The starting design is an 88-residue minibinder against a BACON domain-containing protein from Bacteroides. It lays its first helix across the target's strands and neighbouring loops, with a second helix adding contacts alongside. All structures and binding effects described here are computed, and none has been measured.

Target sequence: MKYIILIFLLAIVSCNDAEDDEIYINDFPHRISEPPLLDNKGDTAFIIMTPAEGWRLHAAGTVVNKDSIALNVKMTHTFLLEEDWFSIKKEQEDSVMTVIVDENTSGDIREIILWLSYIGSSMSTYTIKQNP

Starting binder: SAEEEALNLAHIRLHLKNMIKILRKYREAIAEAKDGGVKKRLKKEYKDLKKLFASLLVEARAPFEEVKTDDNGDIEELFVQVKEEIAQ

Co-folded model of the target and the binder:
């Protein structure tokens, strides 16, 4: 529980010290539903992100068979990823991020890692896992 | 276990690579922003992001040292590169 992914989550969830809040004066309440665990036969997940507007995708990556790939994505408010085994779509006005994954034939857990922020908040990682 | 250590190394590598990409994308977005309000907001976010990444870089060293092997020179280079990107 002391690895980089957990460190990123703790930094976001634990809130920063109050002395750094001057840049976050306009930070608004926001929520994203708990990351799903996707089925190995293929799956579709609907992830609720509220408010709908204000979310930004900064980066994305995958981990498959202990091999990591940093994806080439644009820093955007509309999420559109079309990859070999998954797609992710979120319109800026839509509170739902749709994740579609193909059947997992790799023999290992597959991970999709998104670097997200909401307007005025710190960036965090969001990790979606698919069963082997 | 060796399997868990390999997974941790993959995550460390990915995070370091994406820190570099994110910092570069912020500099590009700031340079390309036409609206003064947007540009000012991006500059504030970038400044806070550099602070966050500097802290995370320091915190990531110990977990890396626990799982690293003799063949992780690429990850050592990524630590150096992130530090350099933060300095910009």

The beginning of helix 1 gathers around the target's Lys66. In the middle of that helix, binder residues Leu14, His15, Asn18 and Ile22 lie against the target's Trp115. Further along, the binder's Tyr26 meets the target's Arg56, as does Glu45 from helix 2. Each mutant is built on the running best, initially this design, and compared with it.

## Mutant 1: Leu42 and Phe53

Changing leucine 42 to glutamate and phenylalanine 53 to leucine leaves predicted binding about the same, so neither is kept. On helix 2, Glu42 turns a glancing contact with the target's Arg56 into a salt bridge, while position 53 loses its light touch on the target's Phe8. The binder also shifts: its Lys25 gains the target's Met75, but its Leu14 and Leu49 lose packing. Gains and losses may cancel.

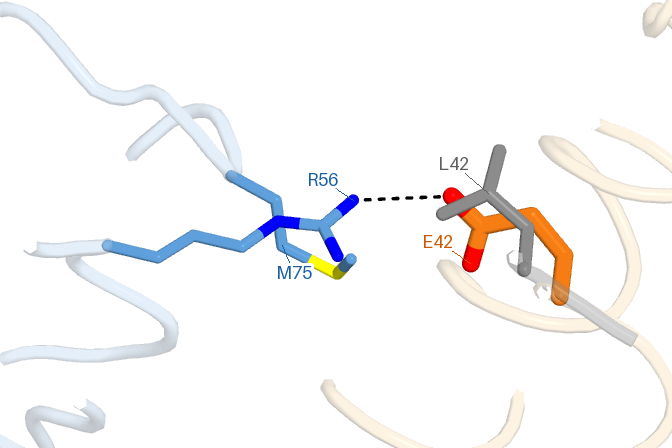
Leucine 42 to glutamate, with the old side chain in gray, the new one in orange, and target Arg56 and Met75 in blue. Dashes in these pictures mark polar contacts in a single prediction; a bond that most other predictions lack is treated as absent in the text.

## Mutant 2: Tyr26

Tyrosine 26 to leucine gives a far poorer predicted binder. The tyrosine hydrogen-bonds to the target's Arg56 and rests against its His58 and Met75. With leucine, the binder cannot be placed reliably. Leucine has neither the hydroxyl nor the flat ring, which suggests that hydrophobicity alone is not enough here.

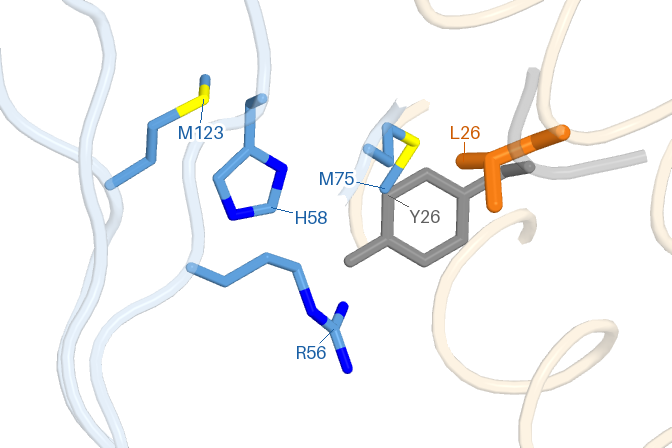
Tyrosine 26 to leucine, beside target Arg56, His58, Met75 and Met123.

## Mutant 3: Asn8 and Val67

With asparagine 8 to tyrosine and valine 67 to tryptophan, the modelled interaction gets much weaker. Asn8 hydrogen-bonds to the target's Tyr3, whereas Val67 on helix 2 has no lasting target contact. The mutant has no dependable bound arrangement, and either bulky ring could be responsible.

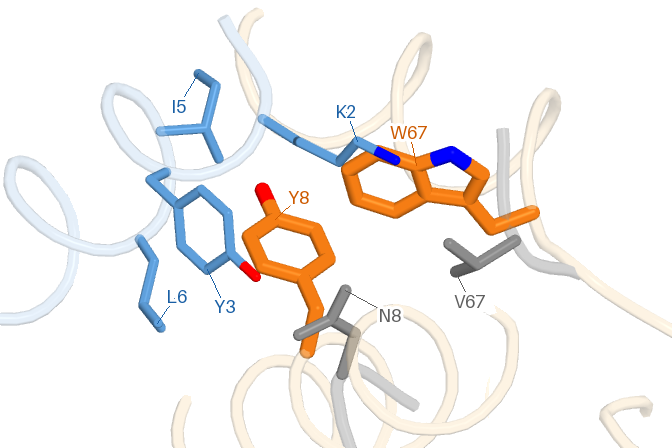
Asparagine 8 to tyrosine and valine 67 to tryptophan, with target Lys2, Tyr3, Ile5 and Leu6.

## Mutant 4: Tyr26 and Glu66

Tyrosine 26 to lysine, together with glutamate 66 to glutamine, is predicted to impair binding. Lys26 puts a positive charge near the target's Arg56, where the tyrosine offered a hydrogen bond, and position 66 loses a faint contact with the target's Lys2. The binder shifts and sheds packing at Leu14, Leu49 and Leu56. Loss of the tyrosine, compounded by repulsion, is a likely cause, though the two substitutions are not separated.

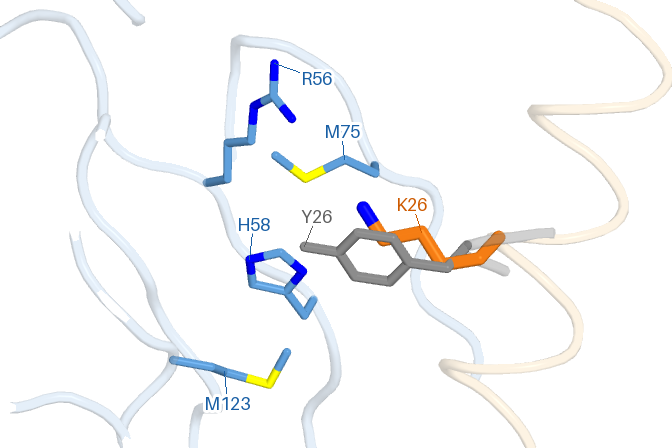
Tyrosine 26 to lysine, near target Arg56, His58 and Met75.

## Mutant 5: Leu14

Leucine 14 to valine is predicted to impair binding severely. From the middle of helix 1, Leu14 reaches the target's Gly61, Ser68, Ala70 and Trp115, and without it no convincing complex emerges. Valine is probably too short to fill the space over those small residues, and its branching near the backbone is less suited to a helix.

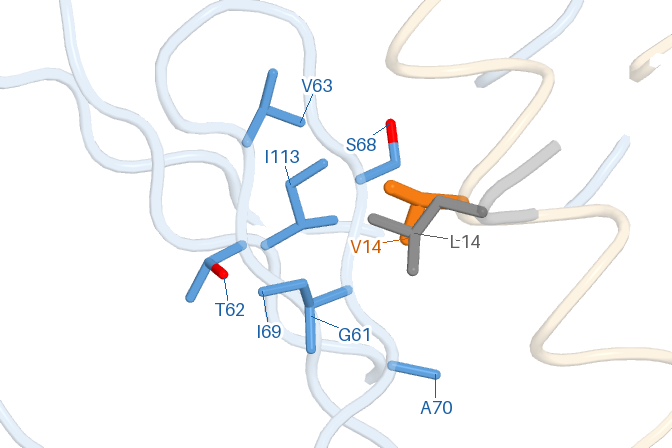
Leucine 14 to valine, among target residues including Gly61, Ser68, Ala70 and Ile113.

## Mutant 6: His11

The modelled interaction becomes far weaker on changing histidine 11 to glutamine. His11 leans on the target's Ile5 and hydrogen-bonds to its Glu111. Glutamine can form hydrogen bonds too, so the ring's shape or bonding geometry may matter, but the mutant's placement is too uncertain to tell.

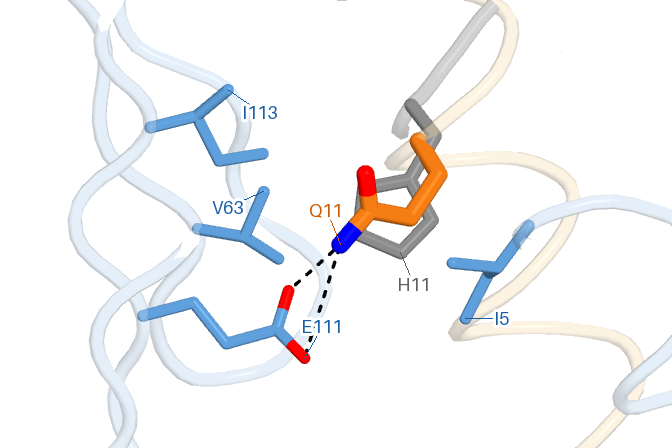
Histidine 11 to glutamine, with target Ile5, Val63, Glu111 and Ile113.

## Mutant 7: Glu3

Glutamate 3 to tryptophan makes a much poorer predicted binder. Glu3 lies along the target's Lys66 and forms a salt bridge with it, although the target's negative Asp108 is also close. Tryptophan removes the charge and leaves no well-defined binding mode, suggesting that the attraction outweighs that nearby repulsion.

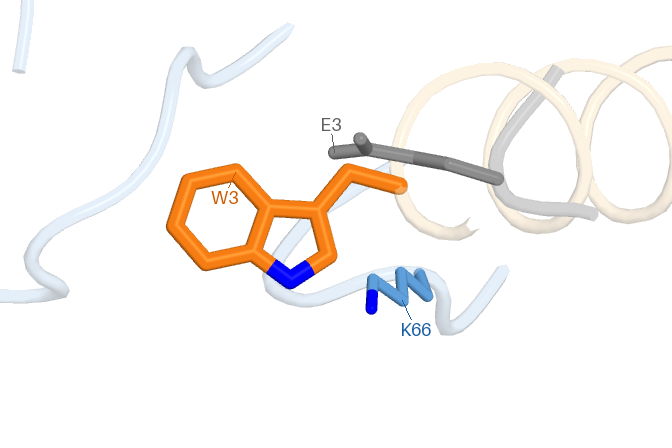
Glutamate 3 to tryptophan, next to target Lys66.

## Mutant 8: Asn8

Asparagine 8 to histidine weakens the modelled interaction. The histidine still sits against the target's Tyr3 but does not reproduce the asparagine's hydrogen bond. The lost bond may contribute, or a larger side chain may simply fit less comfortably beside this loop.

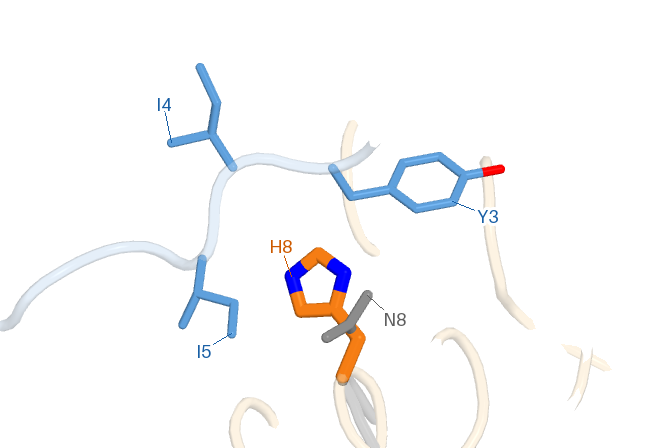
Asparagine 8 to histidine, beside target Tyr3, Ile4 and Ile5.

## Mutant 9: Glu59

The mutant carrying glutamate 59 to methionine is a poorer predicted binder. Glu59 on helix 2 rests against the target's Ile7, a seemingly good partner for methionine, yet Met59 holds no stable contact. The binder's Phe53 gains the target's Trp115 as Leu14 loses it, and Leu56 leaves the target's Phe8. That rearranged packing may be the cost.

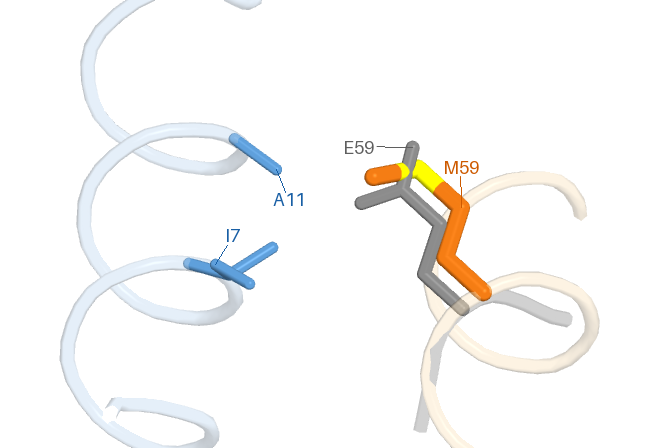
Glutamate 59 to methionine, with target Ile7 and Ala11.

## Mutant 10: Asn8 and Arg13

Asparagine 8 to threonine, paired with arginine 13 to lysine, is predicted to improve binding, and this mutant becomes the running best. Thr8 gives up the hydrogen bond and packing with the target's Tyr3, so these appear dispensable. Lys13 only grazes the target's Ser68, as the arginine did. The contacts do not explain the gain, and this pair alone cannot show which substitution supplies it.

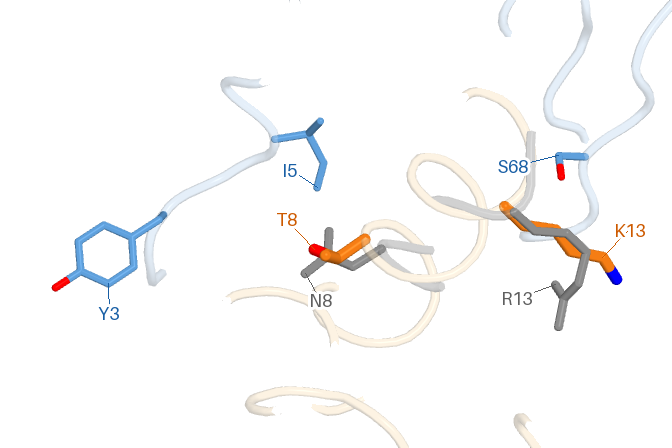
Asparagine 8 to threonine and arginine 13 to lysine, with target Tyr3, Ile5 and Ser68.

## Mutant 11: Ala6

With alanine 6 to serine, the modelled interaction gets weaker. Both residues sit against the target's Lys66, so no lost contact accounts for it. Serine is more polar and a poorer helix former, and may be a less suitable neighbour for the lysine's hydrocarbon stem.

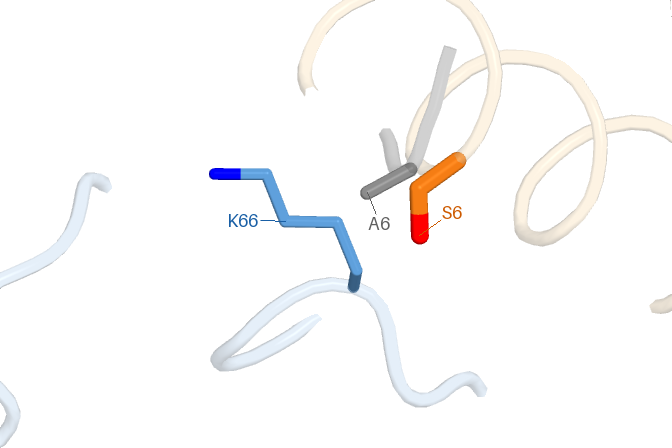
Alanine 6 to serine, beside target Lys66.

## Mutant 12: Ala6 and Thr8

Combining alanine 6 to glutamine with threonine 8 to methionine yields a far poorer predicted binder. Gln6 stays against the target's Lys66, and Met8 reaches its Lys2 and Tyr3, where threonine had no regular partner. Added contact is evidently no guarantee of benefit. Extra bulk at either position could be the problem.

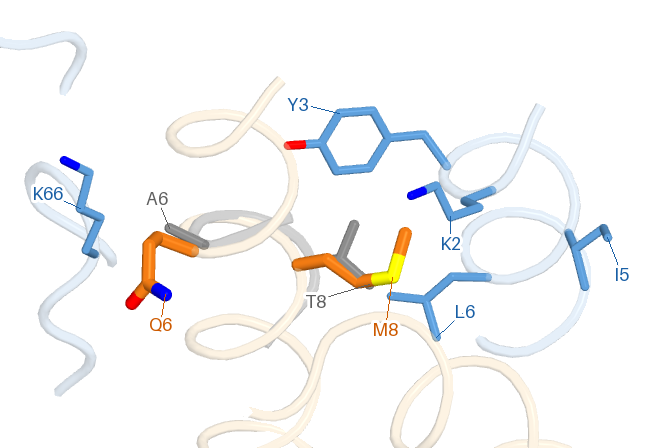
Alanine 6 to glutamine and threonine 8 to methionine, with target residues including Lys2, Tyr3 and Lys66.

## Mutant 13: Glu59 and Pro63

Predicted binding is essentially unchanged by glutamate 59 to arginine plus proline 63 to asparagine, and the running best stays. In this background, position 59 has no persistent target contact with either charge, and position 63 loses only a marginal one with the target's Tyr3. That fits two positions at the fringe of the interface.

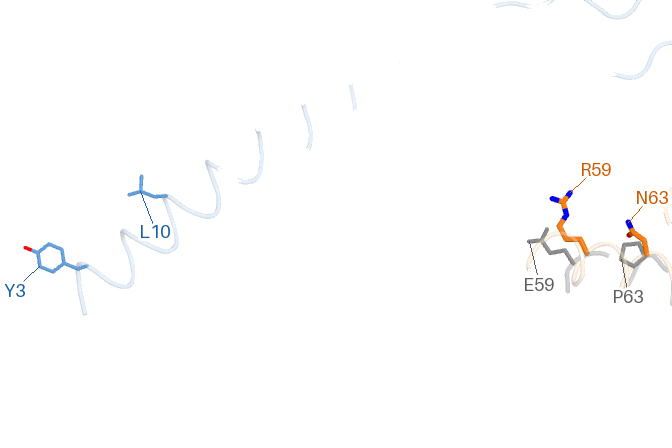
Glutamate 59 to arginine and proline 63 to asparagine, with target Tyr3 and Leu10.

## Mutant 14: Pro63

Proline 63 to threonine gives a better predicted binder and is carried forward. Thr63 drops the proline's slight contact with the target's Tyr3, while elsewhere on helix 2, Lys44 now meets the target's Tyr24. The effect is probably indirect, perhaps through a change in how the helix sits. Removing proline may not be the whole story, since the pair containing Asn63 brings no gain.

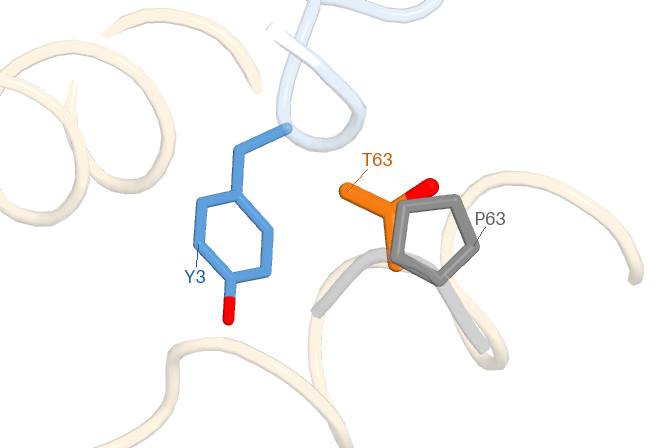
Proline 63 to threonine, with target Tyr3.

## Mutant 15: His11 and His15

Histidine 11 to lysine and histidine 15 to methionine together weaken the modelled interaction. Lys11 turns the hydrogen bond with the target's Glu111 into a salt bridge. However, His15 lay against the target's Ile5, Phe8 and Trp115, and Met15 merely brushes Trp115. The binder's Glu3 and Lys44 also lose packing. The new charge pair apparently cannot cover these losses.

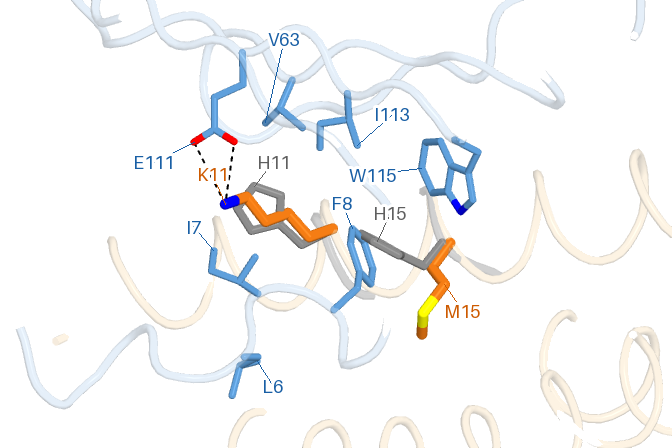
Histidine 11 to lysine and histidine 15 to methionine, with target residues including Phe8, Glu111 and Trp115.

## Mutant 16: Lys13

Reverting lysine 13 to arginine is predicted to impair binding. Either residue only skims the target's Ser68, but with arginine the binder's Leu14 loses Ser68 and its Lys44 loses the target's Tyr24. This isolates position 13 and suggests that lysine contributes to the gain in mutant 10, perhaps because its smaller head lets the helix settle more closely.

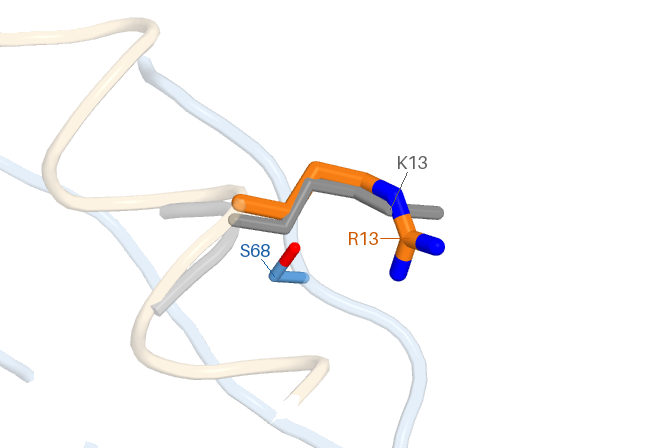
Lysine 13 to arginine, next to target Ser68.

## Mutant 17: Met19 and Glu45

The modelled interaction gets far weaker with methionine 19 to asparagine and glutamate 45 to tyrosine. Position 19 loses its hydrophobic contact with the target's Phe8. Position 45 trades a salt bridge to the target's Arg56 for hydrogen bonds to the target backbone at Ser121 and Met123. The binder's Leu56 picks up the target's Leu9, but its distant Glu3 parts from the target's Lys66, so the disturbance seems to spread along the interface.

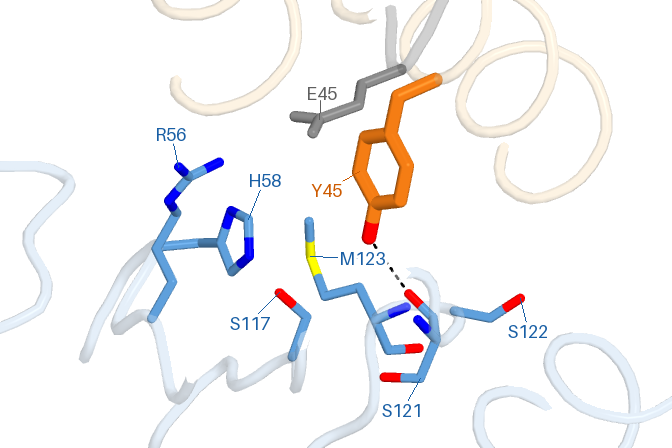
Glutamate 45 to tyrosine, among target residues including Arg56, Ser121 and Met123.

## Mutant 18: Glu45

Glutamate 45 to aspartate produces a much poorer predicted binder. The charge is the same, but the salt bridge to the target's Arg56 disappears, as does the hydrogen bond from the binder's Tyr26 to that arginine. Aspartate, one methylene shorter, probably cannot reach. Glutamate may also hold Arg56 in position for the tyrosine.

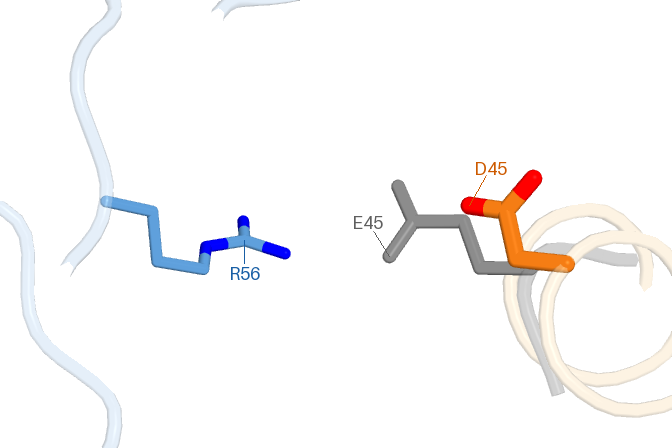
Glutamate 45 to aspartate, with target Arg56.

## Mutant 19: Lys17

Lysine 17 to glutamine strengthens the modelled interaction and joins the running best. Both side chains lie against the target's Ala70, so the contacts offer no clear reason. A neutral amide may preserve that packing while easing repulsion among the binder's own lysines at positions 13, 17 and 21.

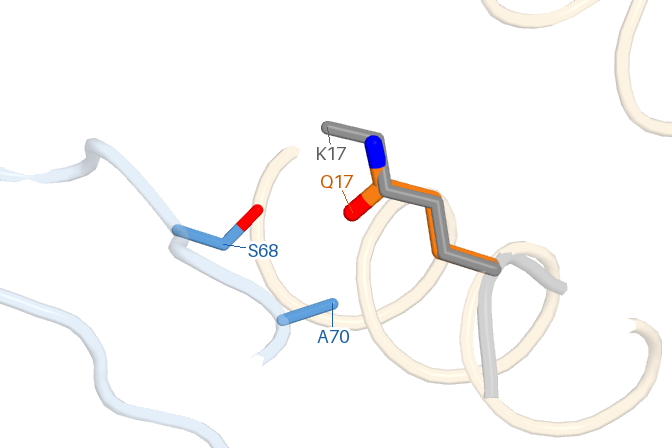
Lysine 17 to glutamine, beside target Ser68 and Ala70.

## What the predictions favor

The best design overall is mutant 19, a far better predicted binder than the start, with a confidently modelled interface. It carries asparagine 8 to threonine, arginine 13 to lysine, lysine 17 to glutamine and proline 63 to threonine.

Final binder: SAEEEALTLAHIKLHLQNMIKILRKYREAIAEAKDGGVKKRLKKEYKDLKKLFASLLVEARATFEEVKTDDNGDIEELFVQVKEEIAQ

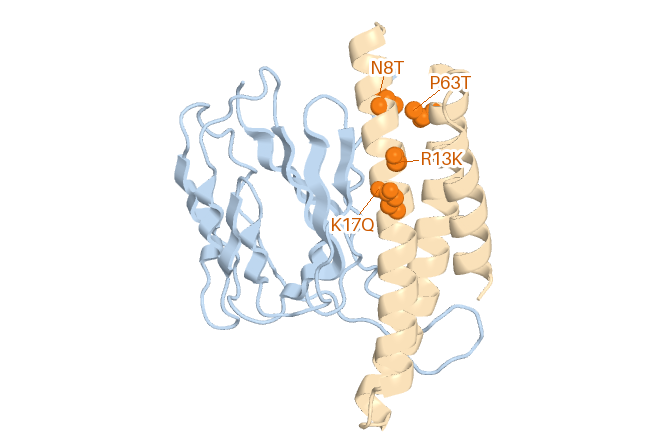
The whole final complex, with the target in pale blue, the binder in pale orange and the side chains that differ from the start as orange spheres.

The predictions favor a helix with a well-filled centre and polar anchors at both ends. In the centre, that means leucine at binder position 14, with His15, Asn18 and Ile22 also against the target's Trp115, and histidine at 11 facing the target's Glu111. Around the target's Lys66, they favor glutamate at 3 and a small, nonpolar alanine at 6. At the target's Arg56, they favor tyrosine's ring and hydroxyl at 26 and glutamate's full reach at 45.

The predicted gains come from the margins, with lysine at 13, neutral glutamine at 17 and threonine at 63, accompanied by threonine at 8, whose own contribution is untested. The predictions argue against shortening residues 14 or 45, placing a positive charge at 26, or adding bulk at 8. They also caution against giving up central packing for a new salt bridge.